# Fitting an antibody to the helices of a tetratricopeptide repeat protein

A surface that mixes carboxylates with exposed hydrocarbon poses an awkward chemical problem: a binder has to cover the greasy parts without stripping water from charges it cannot satisfy. Our site, on a tetratricopeptide repeat-containing protein from Aneurinibacillus, is of this kind, and the binder is an antibody Fv. The structures and all changes in binding come from computation, not measurement.

Target sequence: MDTEKNQAGKHYIKEAYRALFDHDFTRAVRAFEKAIQCDPANAAYYFKLSVTYARNQQLALAVQTIEKALNLEPNNEKFILQHKRLSCRRYTEEAVQRLEDGAEEQALALIERAVALDPLYVRAHYVAAQIYFLRRRYIEARKAARQAVWLDPNSAEAKTLLTRCREKVIAEKKKKGEA

Starting Fv: VH: QVQLVQSGAEVKKPGSSVKVSCKASGYSITSFLTHWVRQAPGQGLEWIGYIYLKKGKTEYNQKFKDKATITADESTNTAYMELSSLRSEDTAVYYCARGHYRIDYWGQGTLVTVSS VL: DIQMTQSPSTLSASVGDRVTITCSASSSVLLLHWYQQKPGKAPKLLIYTANKLESGVPARFSGSGSGTEFTLTISSLQPDDFATYYCHQGLELPLTFGQGTKVEVK

Predicted complex (target, then binder):
């Protein structure tokens, strides 16, 4: 191992942590990238860069980077968990994009995968509730909205959606009861 | 490049009808919703409805259900909106617009003036 | 129907000012968009899905918010930015717009 390159790598890691302390995620990303150039087999650097990319709103790069960490250490529980959490976020935003583009069935498939990957991600349940609601699947929408409220009781938007879902479920039951 | 070009301004008498055209270029109108939006003089934007040829679907704001008829002709890549039983309150600029649940391109607008 | 209420209805501002426009929805909105309209012109998409900047729109425009409360911000108002701004919910029928916010010269 080249001692000069190892010393340069440690310098960039110190710079990266200083940047993170200053909330300068762009500078932190650059510093971690330089540290990786010095030590490209260091899986922890890829993990830290993945976290930094995610905080810098660069989700696609965050996922690619954690996959590199997993290629180096496939059984690392921290890396597996990060990959699941980031993939859940990515699928959630892809679902919103597909919904935005009118591809409702694709959006539903993506959000169901997201919820399966990380059942604790509030936004995935909220988006699932909205998609189910749009498709008139009000019982499923209510279930997803309840889960979002349970995970974040302070979410006004999730509570509002839950109320709307409950109203629709009641209205559908009344129609069927009258028929 | 995506573009929507609408037919020219119309001056109509009360009780008549008008058909506004919206010719799309740079994309197929079957692949996107075509929305219609109106704006009365000095007023805000009101959504009228859309047509989506891929799914054979037309949706209307209930306010305009008996006023507007939205159609399209895939062979000419052109959407249409017909307004019936015109009244002075129907005086407005009428826009066609492209998008699914995000409207990204608008026609230039068609002024329809209803006066006796 | 989801009602969209903008505040303020009219805003007087000078070049260089930070401008903030709010949009309040009567129920949850997943797909909230912002449009700019100048007199005699069609609306132009600025921000989609609350916070995503449309291609070709200057970086001084930004959006934030979720659920029922949304904000459009112009960080440093330019002469080209005097216009009327509309929020729009693009998912639940009937699709609805806010009443508009006119940004005019102070």
């Amino acid at each position: 191992m080249d001692t000069e390159k190892n010393q340069a790598g440690k310098h960039y890691i110190k710079e990266a942590y200083r940047a993170l302390f200053d909330h300068d995620f762009t500078r932190a990303v650059r510093a971690f990238e330089k540290a990786i150039q010095c030590d490209p087999a260091n899986a922890a650097y890829y993990f830290k860069l993945s976290v930094t990319y995610a905080r810098n709103q660069q989700l696609a790069l965050a996922v690619q980077t954690i996959e590199k960490a997993l290629n180096l250490e496939p059984n690392n529980e921290k890396f597996i968990l990060q990959h699941k959490r980031l993939s859940c976020r990515r699928y959630t935003e892809e679902a919103v994009q597909r919904l935005e583009d009118g591809a409702e069935e694709q959006a539903l498939a993506l959000i169901e995968r997201a919820v399966a990957l990380d059942p604790l991600y509030v936004r995935a349940h909220y988006v699932a509730a909205q998609i189910y609601f749009l498709r008139r699947r009000y019982i499923e929408a209510r279930k997803a909205a309840r889960q979002a409220v349970w995970l974040d009781p302070n979410s006004a938007e999730a509570k509002t959606l839950l109320t709307r879902c409950r109203e629709k479920v009641i209205a559908e039951k009344k129609k069927k009861g009258e028929a | 490049q995506v573009q929507l070009v609408q037919s020219g301004a119309e001056v109509k008498k009360p009780g008549s009808s008008v058909k506004v055209s919206c010719k799309a270029s740079g994309y197929s109108i079957t692949s996107f919703l075509t929305h219609w939006v109106r704006q009365a003089p000095g007023q805000g934007l009101e959504w009228i409805g859309y047509i989506y040829l891929k799914k054979g679907k037309t949706e209307y704001n209930q306010k305009f259900k008996d006023k507007a008829t939205i159609t399209a002709d895939e062979s000419t890549n052109t959407a249409y909106m017909e307004l019936s039983s015109l009244r002075s309150e129907d005086t407005a600029v009428y826009y066609c617009a492209r998008g699914h649940y995000r409207i990204d391109y608008w026609g230039q607008g068609t002024l329809v003036t209803v006066s006796s | 129907d989801i009602q969209m209420t903008q505040s303020p209805s009219t805003l007087s501002a000078s070049v260089g000012d930070r401008v903030t426009i709010t949009c309040s929805a009567s129920s949850s909105v997943l797909l909230l968009h912002w449009y700019q309209q100048k007199p005699g012109k069609a609306p132009k998409l600025l921000i989609y899905t609350a916070n995503k900047l449309e291609s070709g729109v200057p970086a001084r425009f930004s959006g934030s918010g979720s659920g029922t409360e949304f904000t459009l911000t112009i960080s440093s108002l330019q002469p080209d930015d005097f216009a009327t701004y509309y929020c729009h919910q693009g998912l639940e029928l009937p699709l609805t717009f806010g009443q508009g916010t006119k940004v005019e010269v102070k």

Antibody residues are labelled heavy or light and numbered sequentially along each chain; unlabelled residues belong to the target. Each variant is built on the parent, the best design so far. The starting Fv cannot be placed on the target with confidence.

## Aspartate in place of heavy Tyr52

Of the starting Fv and the variant with aspartate in place of heavy Tyr52, the better predicted binder is the variant. The complex now has a defined pose, yet this CDR-H2 aspartate makes no lasting contact with the target, so the contacts do not explain the gain. The variant becomes the parent.

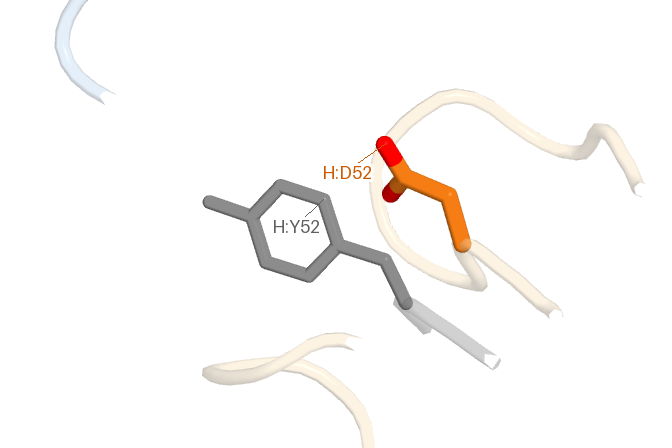
Aspartate (orange) in place of heavy Tyr52 (gray), with no target residue, blue in other close-ups, near enough to draw. The close-ups each come from a single predicted structure, whose polar contacts are dashed; some don't hold up in repeat predictions, and the text doesn't count them.

## Threonine, aspartate and isoleucine in place of light Val29, Leu30 and Leu91

With threonine in place of light Val29, aspartate in place of light Leu30 and isoleucine in place of light Leu91, the modelled complex weakens greatly. In the parent, light Val29 grazes Tyr126 and Gln130, light Leu30 rests on Gln130, and light Leu91 covers Leu99 and Leu134. The variant has no reliable pose. Burying the new carboxylate may be costly, but the three effects cannot be separated.

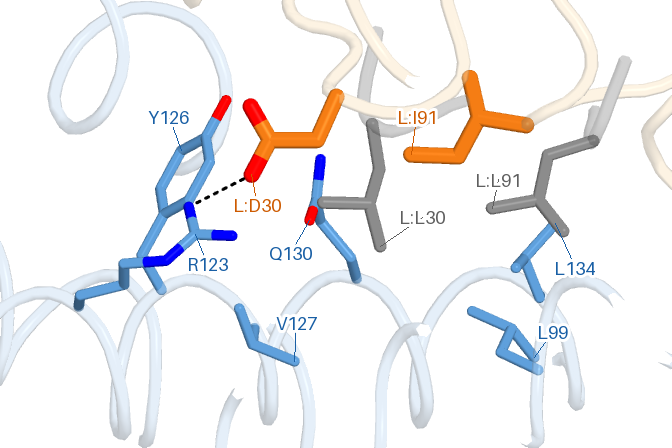
Aspartate and isoleucine in place of light Leu30 and Leu91, with target Leu99, Tyr126, Gln130 and Leu134.

## Isoleucine in place of light Leu31

Isoleucine in place of light Leu31 is predicted to be detrimental to binding. The leucine lies against Glu100, and isoleucine reaches Leu99 as well. Glu100 gains a salt bridge to heavy Arg102 but loses one to light Lys52, along with its packing against light Tyr48. Branching nearer the backbone may disturb the arrangement around this glutamate.

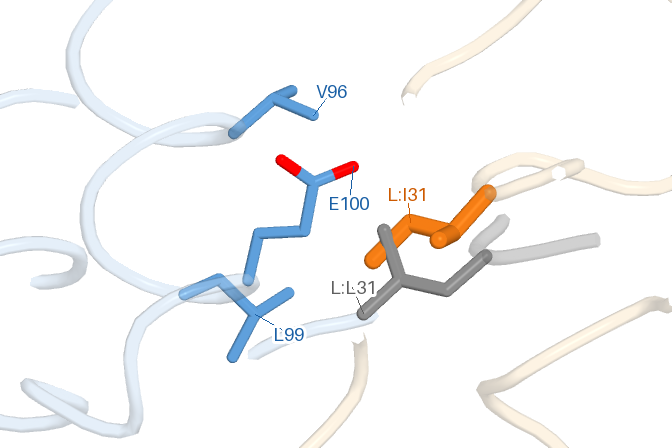
Isoleucine in place of light Leu31, with target Val96, Leu99 and Glu100.

## Tryptophan, alanine and leucine in place of heavy Tyr101, light Leu30 and light Thr49

Between the parent and a variant with tryptophan in place of heavy Tyr101, alanine in place of light Leu30 and leucine in place of light Thr49, the parent is expected to bind far better. The variant finds no convincing placement. In the parent, heavy Tyr101 hydrogen-bonds to Glu104, light Thr49 hydrogen-bonds to Glu100, and light Leu30 leans on Gln130. Losing either hydroxyl, or the leucine's bulk, could be responsible.

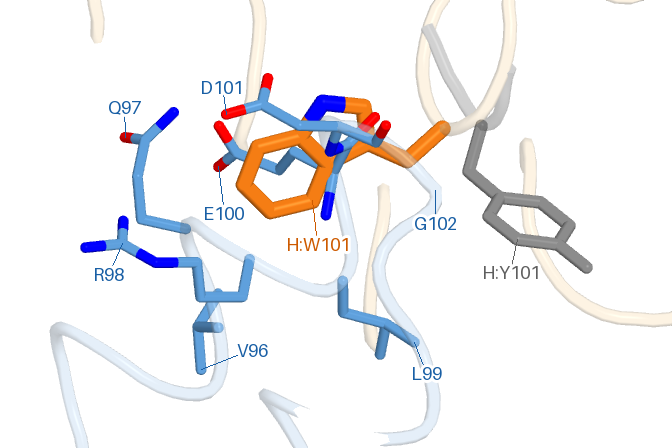
Tryptophan in place of heavy Tyr101, overlaid on the parent's pose beside target Val96 through Gly102.

## Phenylalanine in place of light Leu31

Owing to phenylalanine in place of light Leu31, the predicted complex weakens sharply. Leucine fits against Glu100, whereas with phenylalanine the whole pose becomes uncertain. Both are hydrophobic, so the likely trouble is the size and rigidity of the ring.

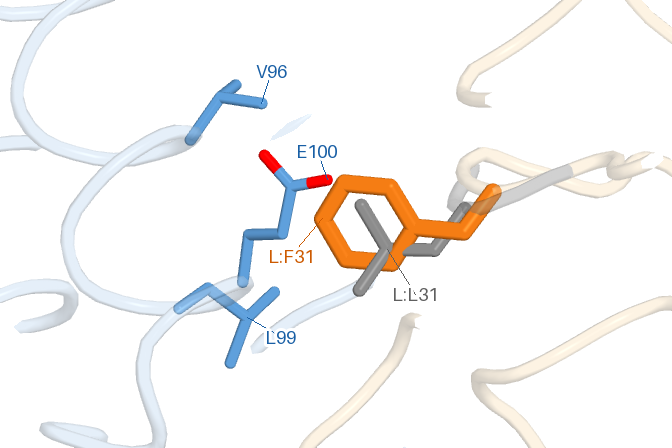
Phenylalanine in place of light Leu31, with target Val96, Leu99 and Glu100.

## Methionine in place of light Leu31

Methionine in place of light Leu31 is predicted to harm binding. It keeps the Glu100 contact and adds Leu99. Elsewhere heavy Lys55 pairs with Glu104, but heavy Arg102 loses its salt bridge to Asp101, and light Ser66 and the backbone of light Gly67 lose hydrogen bonds to Glu157. Such scattered changes suggest that the longer side chain shifts the whole Fv. Leucine stays.

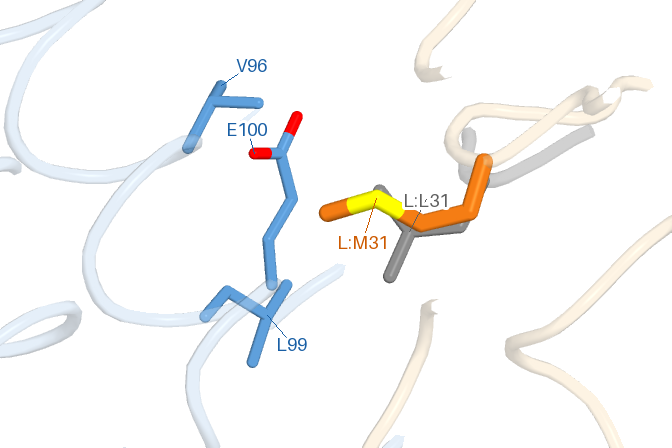
Methionine in place of light Leu31, with target Val96, Leu99 and Glu100.

## Methionine in place of light Leu30

Of the parent and the variant with methionine in place of light Leu30, the parent is by far the better predicted binder. Leucine sits on Gln130, while the methionine variant has no settled pose. Hydrophobicity alone seems insufficient here, and a compact, branched shape may matter.

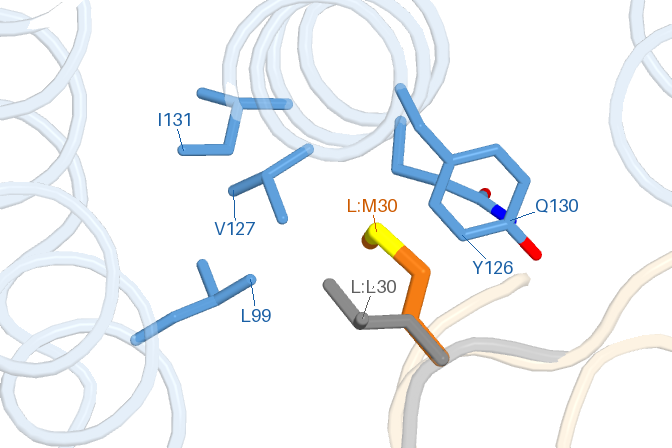
Methionine in place of light Leu30, overlaid on the parent's pose near target Tyr126, Val127 and Gln130.

## Arginine in place of heavy Tyr101

With arginine in place of heavy Tyr101, the modelled complex strengthens. The CDR-H3 tyrosine lies over Gly102, Glu104 and Leu134 and hydrogen-bonds to Glu104. Arginine turns that bond into a salt bridge, packs against Leu99 and Glu100, and makes a backbone-to-backbone hydrogen bond with Glu100. Light Leu30 also reaches Val127, although heavy Arg102 lets go of Asp101. A long cation plausibly suits this acidic stretch, and the mutation is carried forward.

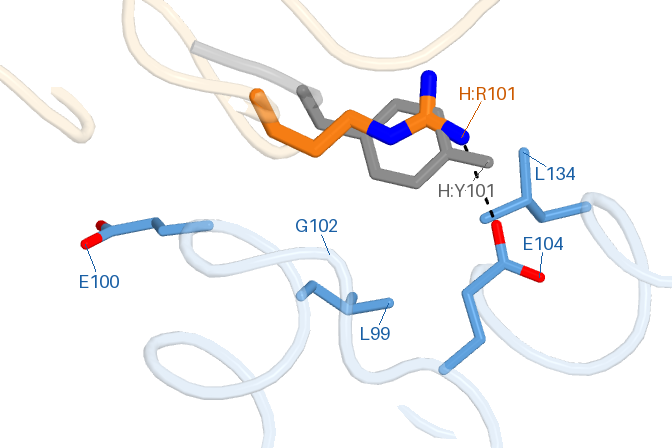
Arginine in place of heavy Tyr101, with target Leu99, Glu100, Gly102, Glu104 and Leu134.

## Leucine in place of heavy Ile103

Leucine in place of heavy Ile103 is predicted to benefit binding. Neither residue holds a contact with the target, so the effect is presumably indirect, through the shape of CDR-H3. Heavy Arg102 regains Asp101, and light His33 now touches and hydrogen-bonds to Glu100. In exchange, heavy Arg101 gives up Leu99 and its backbone bond, and light Lys52 loses its salt bridge to Glu100. This variant is the new parent.

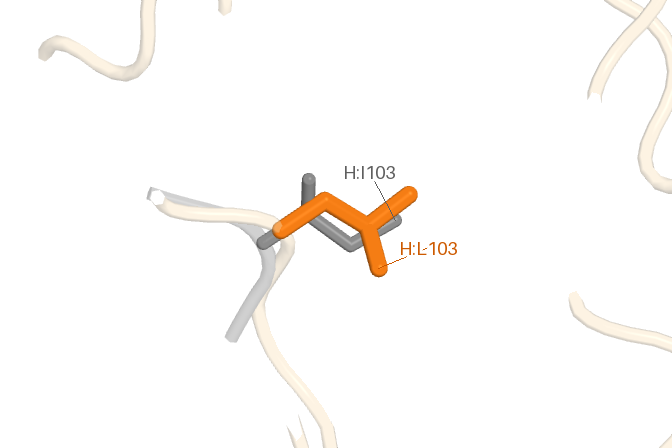
Leucine in place of heavy Ile103, with no target residue near enough to draw.

## Threonine, methionine and valine in place of light Ser27, Ser28 and Leu30

Between the parent and a variant with threonine in place of light Ser27, methionine in place of light Ser28 and valine in place of light Leu30, the predictions favor the variant. Light Thr27 rests on Arg164, as the serine does. Light Met28 trades a hydrogen bond to the Glu157 backbone for packing across Tyr126, Gln130 and Glu157. Light Val30 keeps Val96 and Gln130, loses Val127 and adds a backbone hydrogen bond to Gln130.

Elsewhere, heavy Arg101 recovers its backbone bond to Glu100, and light Leu91 meets Gln130. CDR-L1 seems to seat more snugly, though no single mutation can take the credit. All three are kept.

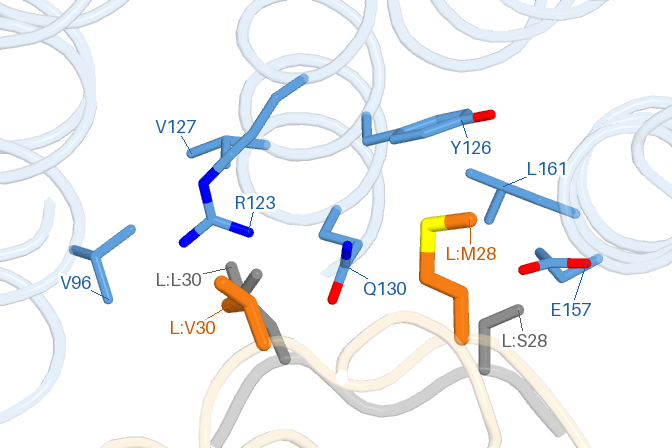
Methionine and valine in place of light Ser28 and Leu30, with target Val96, Tyr126, Gln130 and Glu157.

## Tyrosine in place of light Thr49

Owing to tyrosine in place of light Thr49, the computed complex weakens greatly. The CDR-L2 threonine hydrogen-bonds to Gln97 and Glu100. Tyrosine retains only the backbone bond to Glu100, reaching instead to cover Val96 and bond with Glu93 and Arg123. Heavy Arg101 and light Val30 lose their backbone bonds, and light Lys52 leaves Gln97. The ring probably makes its new contacts at the expense of the surrounding fit.

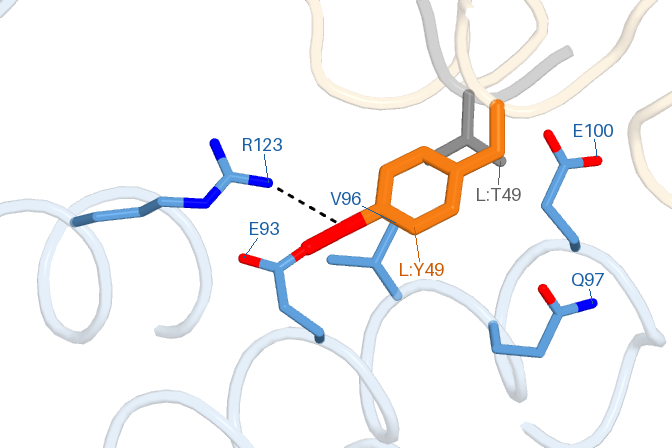
Tyrosine in place of light Thr49, with target Glu93, Val96, Gln97, Glu100 and Arg123.

## Leucine, valine and tyrosine in place of heavy His100, light Met28 and light Leu31

Together, leucine in place of heavy His100, valine in place of light Met28 and tyrosine in place of light Leu31 are predicted to be highly detrimental. In the parent, heavy His100 covers Asp101 and Gly102, light Met28 spans Tyr126, Gln130 and Glu157, and light Leu31 meets Leu99 and Glu100. The variant has no dependable pose. Given the phenylalanine result, the tyrosine is a reasonable suspect, but it is not isolated here.

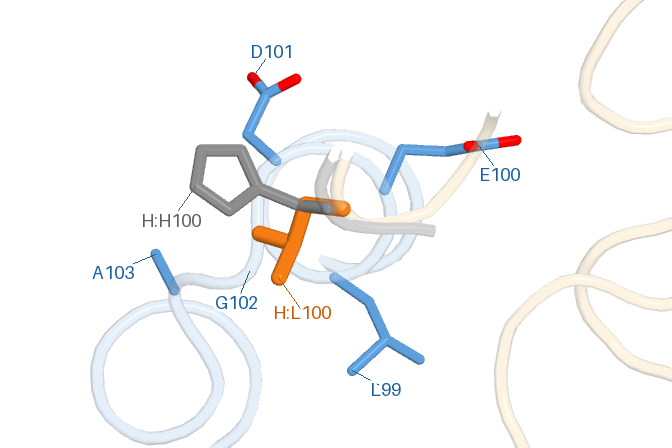
Leucine in place of heavy His100, overlaid on the parent's pose beside target Leu99 through Ala103.

## Valine in place of light Met28

Of the parent and the variant with only valine in place of light Met28, the better predicted binder is the parent. Valine still touches Tyr126 and Glu157 but falls short of Gln130, and light Val30 comes off Val96. Methionine's reach appears to be useful.

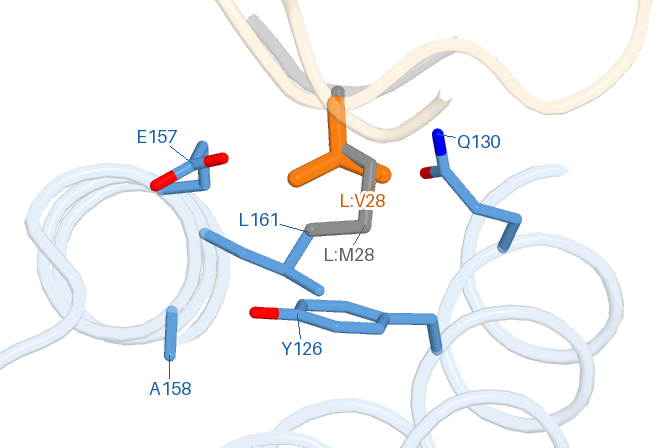
Valine in place of light Met28, with target Tyr126, Gln130 and Glu157.

## Tyrosine, glycine and serine in place of heavy Asp52, heavy Arg101 and light Met28

With tyrosine in place of heavy Asp52, glycine in place of heavy Arg101 and serine in place of light Met28, the modelled complex weakens severely. No trustworthy pose remains. Glycine cannot form the Glu104 salt bridge, serine lacks methionine's packing surface, and tyrosine undoes the first gain, at a position with no steady contact. Any or all could contribute.

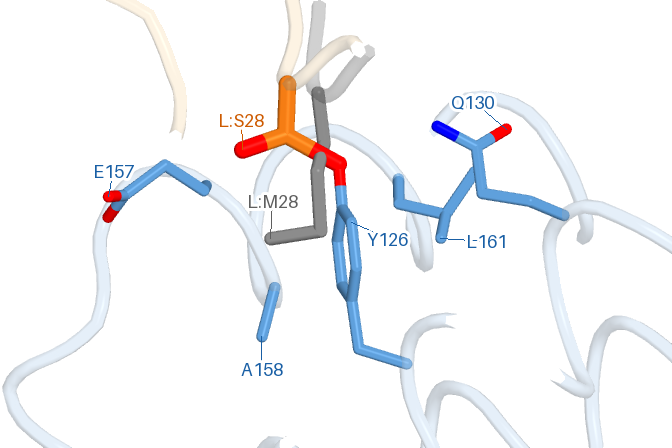
Serine in place of light Met28, with target Tyr126, Gln130 and Glu157.

## Serines in place of light Thr27 and Met28, aspartate in place of light Asn51

Serine in place of light Thr27, serine in place of light Met28 and aspartate in place of light Asn51 are jointly predicted to impair binding. Light Ser27 stays on Arg164 and adds a hydrogen bond to it. Light Ser28 bonds through its backbone to Gln130 but packs only against Tyr126. Neither residue at light 51 engages the target, and heavy Arg101 loses its backbone bond to Glu100. The new hydrogen bonds apparently do not repay these losses, though the added negative charge may also count. The parent stands.

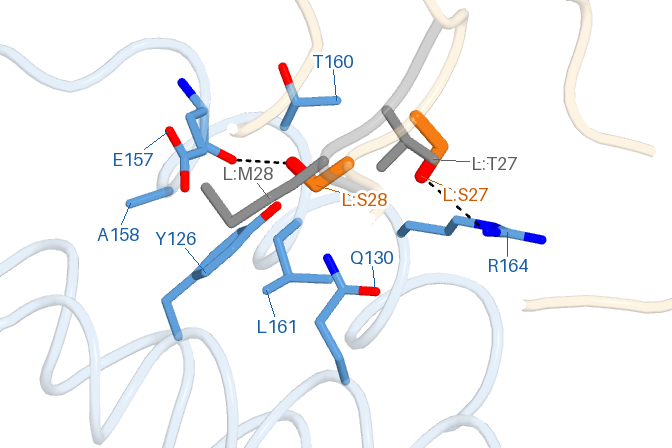
Serines in place of light Thr27 and Met28, with target Tyr126, Gln130, Glu157 and Arg164.

## The final design and what the target wants

The best design carries heavy Asp52, Arg101 and Leu103 with light Thr27, Met28 and Val30. Its interface is confidently modelled, and it is predicted to bind far better than the starting Fv.

Final Fv: VH: QVQLVQSGAEVKKPGSSVKVSCKASGYSITSFLTHWVRQAPGQGLEWIGYIDLKKGKTEYNQKFKDKATITADESTNTAYMELSSLRSEDTAVYYCARGHRRLDYWGQGTLVTVSS VL: DIQMTQSPSTLSASVGDRVTITCSASTMVVLLHWYQQKPGKAPKLLIYTANKLESGVPARFSGSGSGTEFTLTISSLQPDDFATYYCHQGLELPLTFGQGTKVEVK

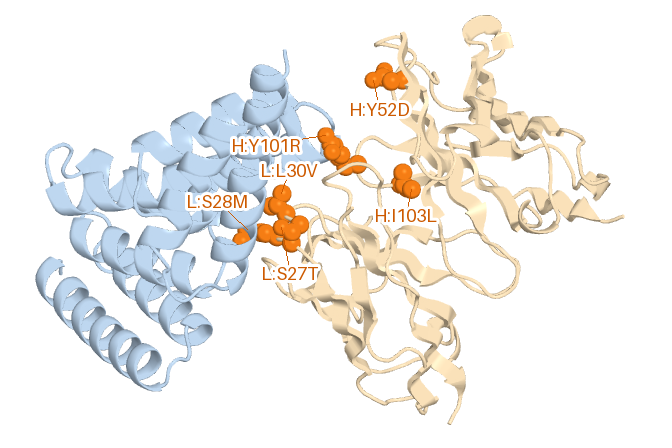
The final complex, with the target pale blue, the binder pale orange and side chains that differ from the start as orange spheres.

The predictions favor cations and hydrogen-bond donors around the target's acidic turn. Heavy Arg101 pairs with Glu104, heavy Arg102 pairs with Glu100 and Asp101, and heavy His100 covers Asp101 and Gly102. Glu100 is the hub, enclosed by light Leu31, His33, Tyr48 and Thr49. Here the models prefer a small hydroxyl side chain at light 49, and leucine over every replacement tried at light 31.

Across the neighboring helices they favor shaped packing: a long, flexible side chain at light 28 to span Tyr126, Gln130 and Glu157, and a compact, branched one at light 30. Light Leu91 and Glu92 cover Leu134, with the glutamate also bridging to Arg164. Away from the contacts, heavy Asp52 and Leu103 are preferred too.

The predictions argue against aromatic rings at light 31 or 49, methionine at light 30 and shortening light 28. They also caution against judging a mutation by its own new contacts, since several variants gain these while losing interactions elsewhere and are expected to bind less well.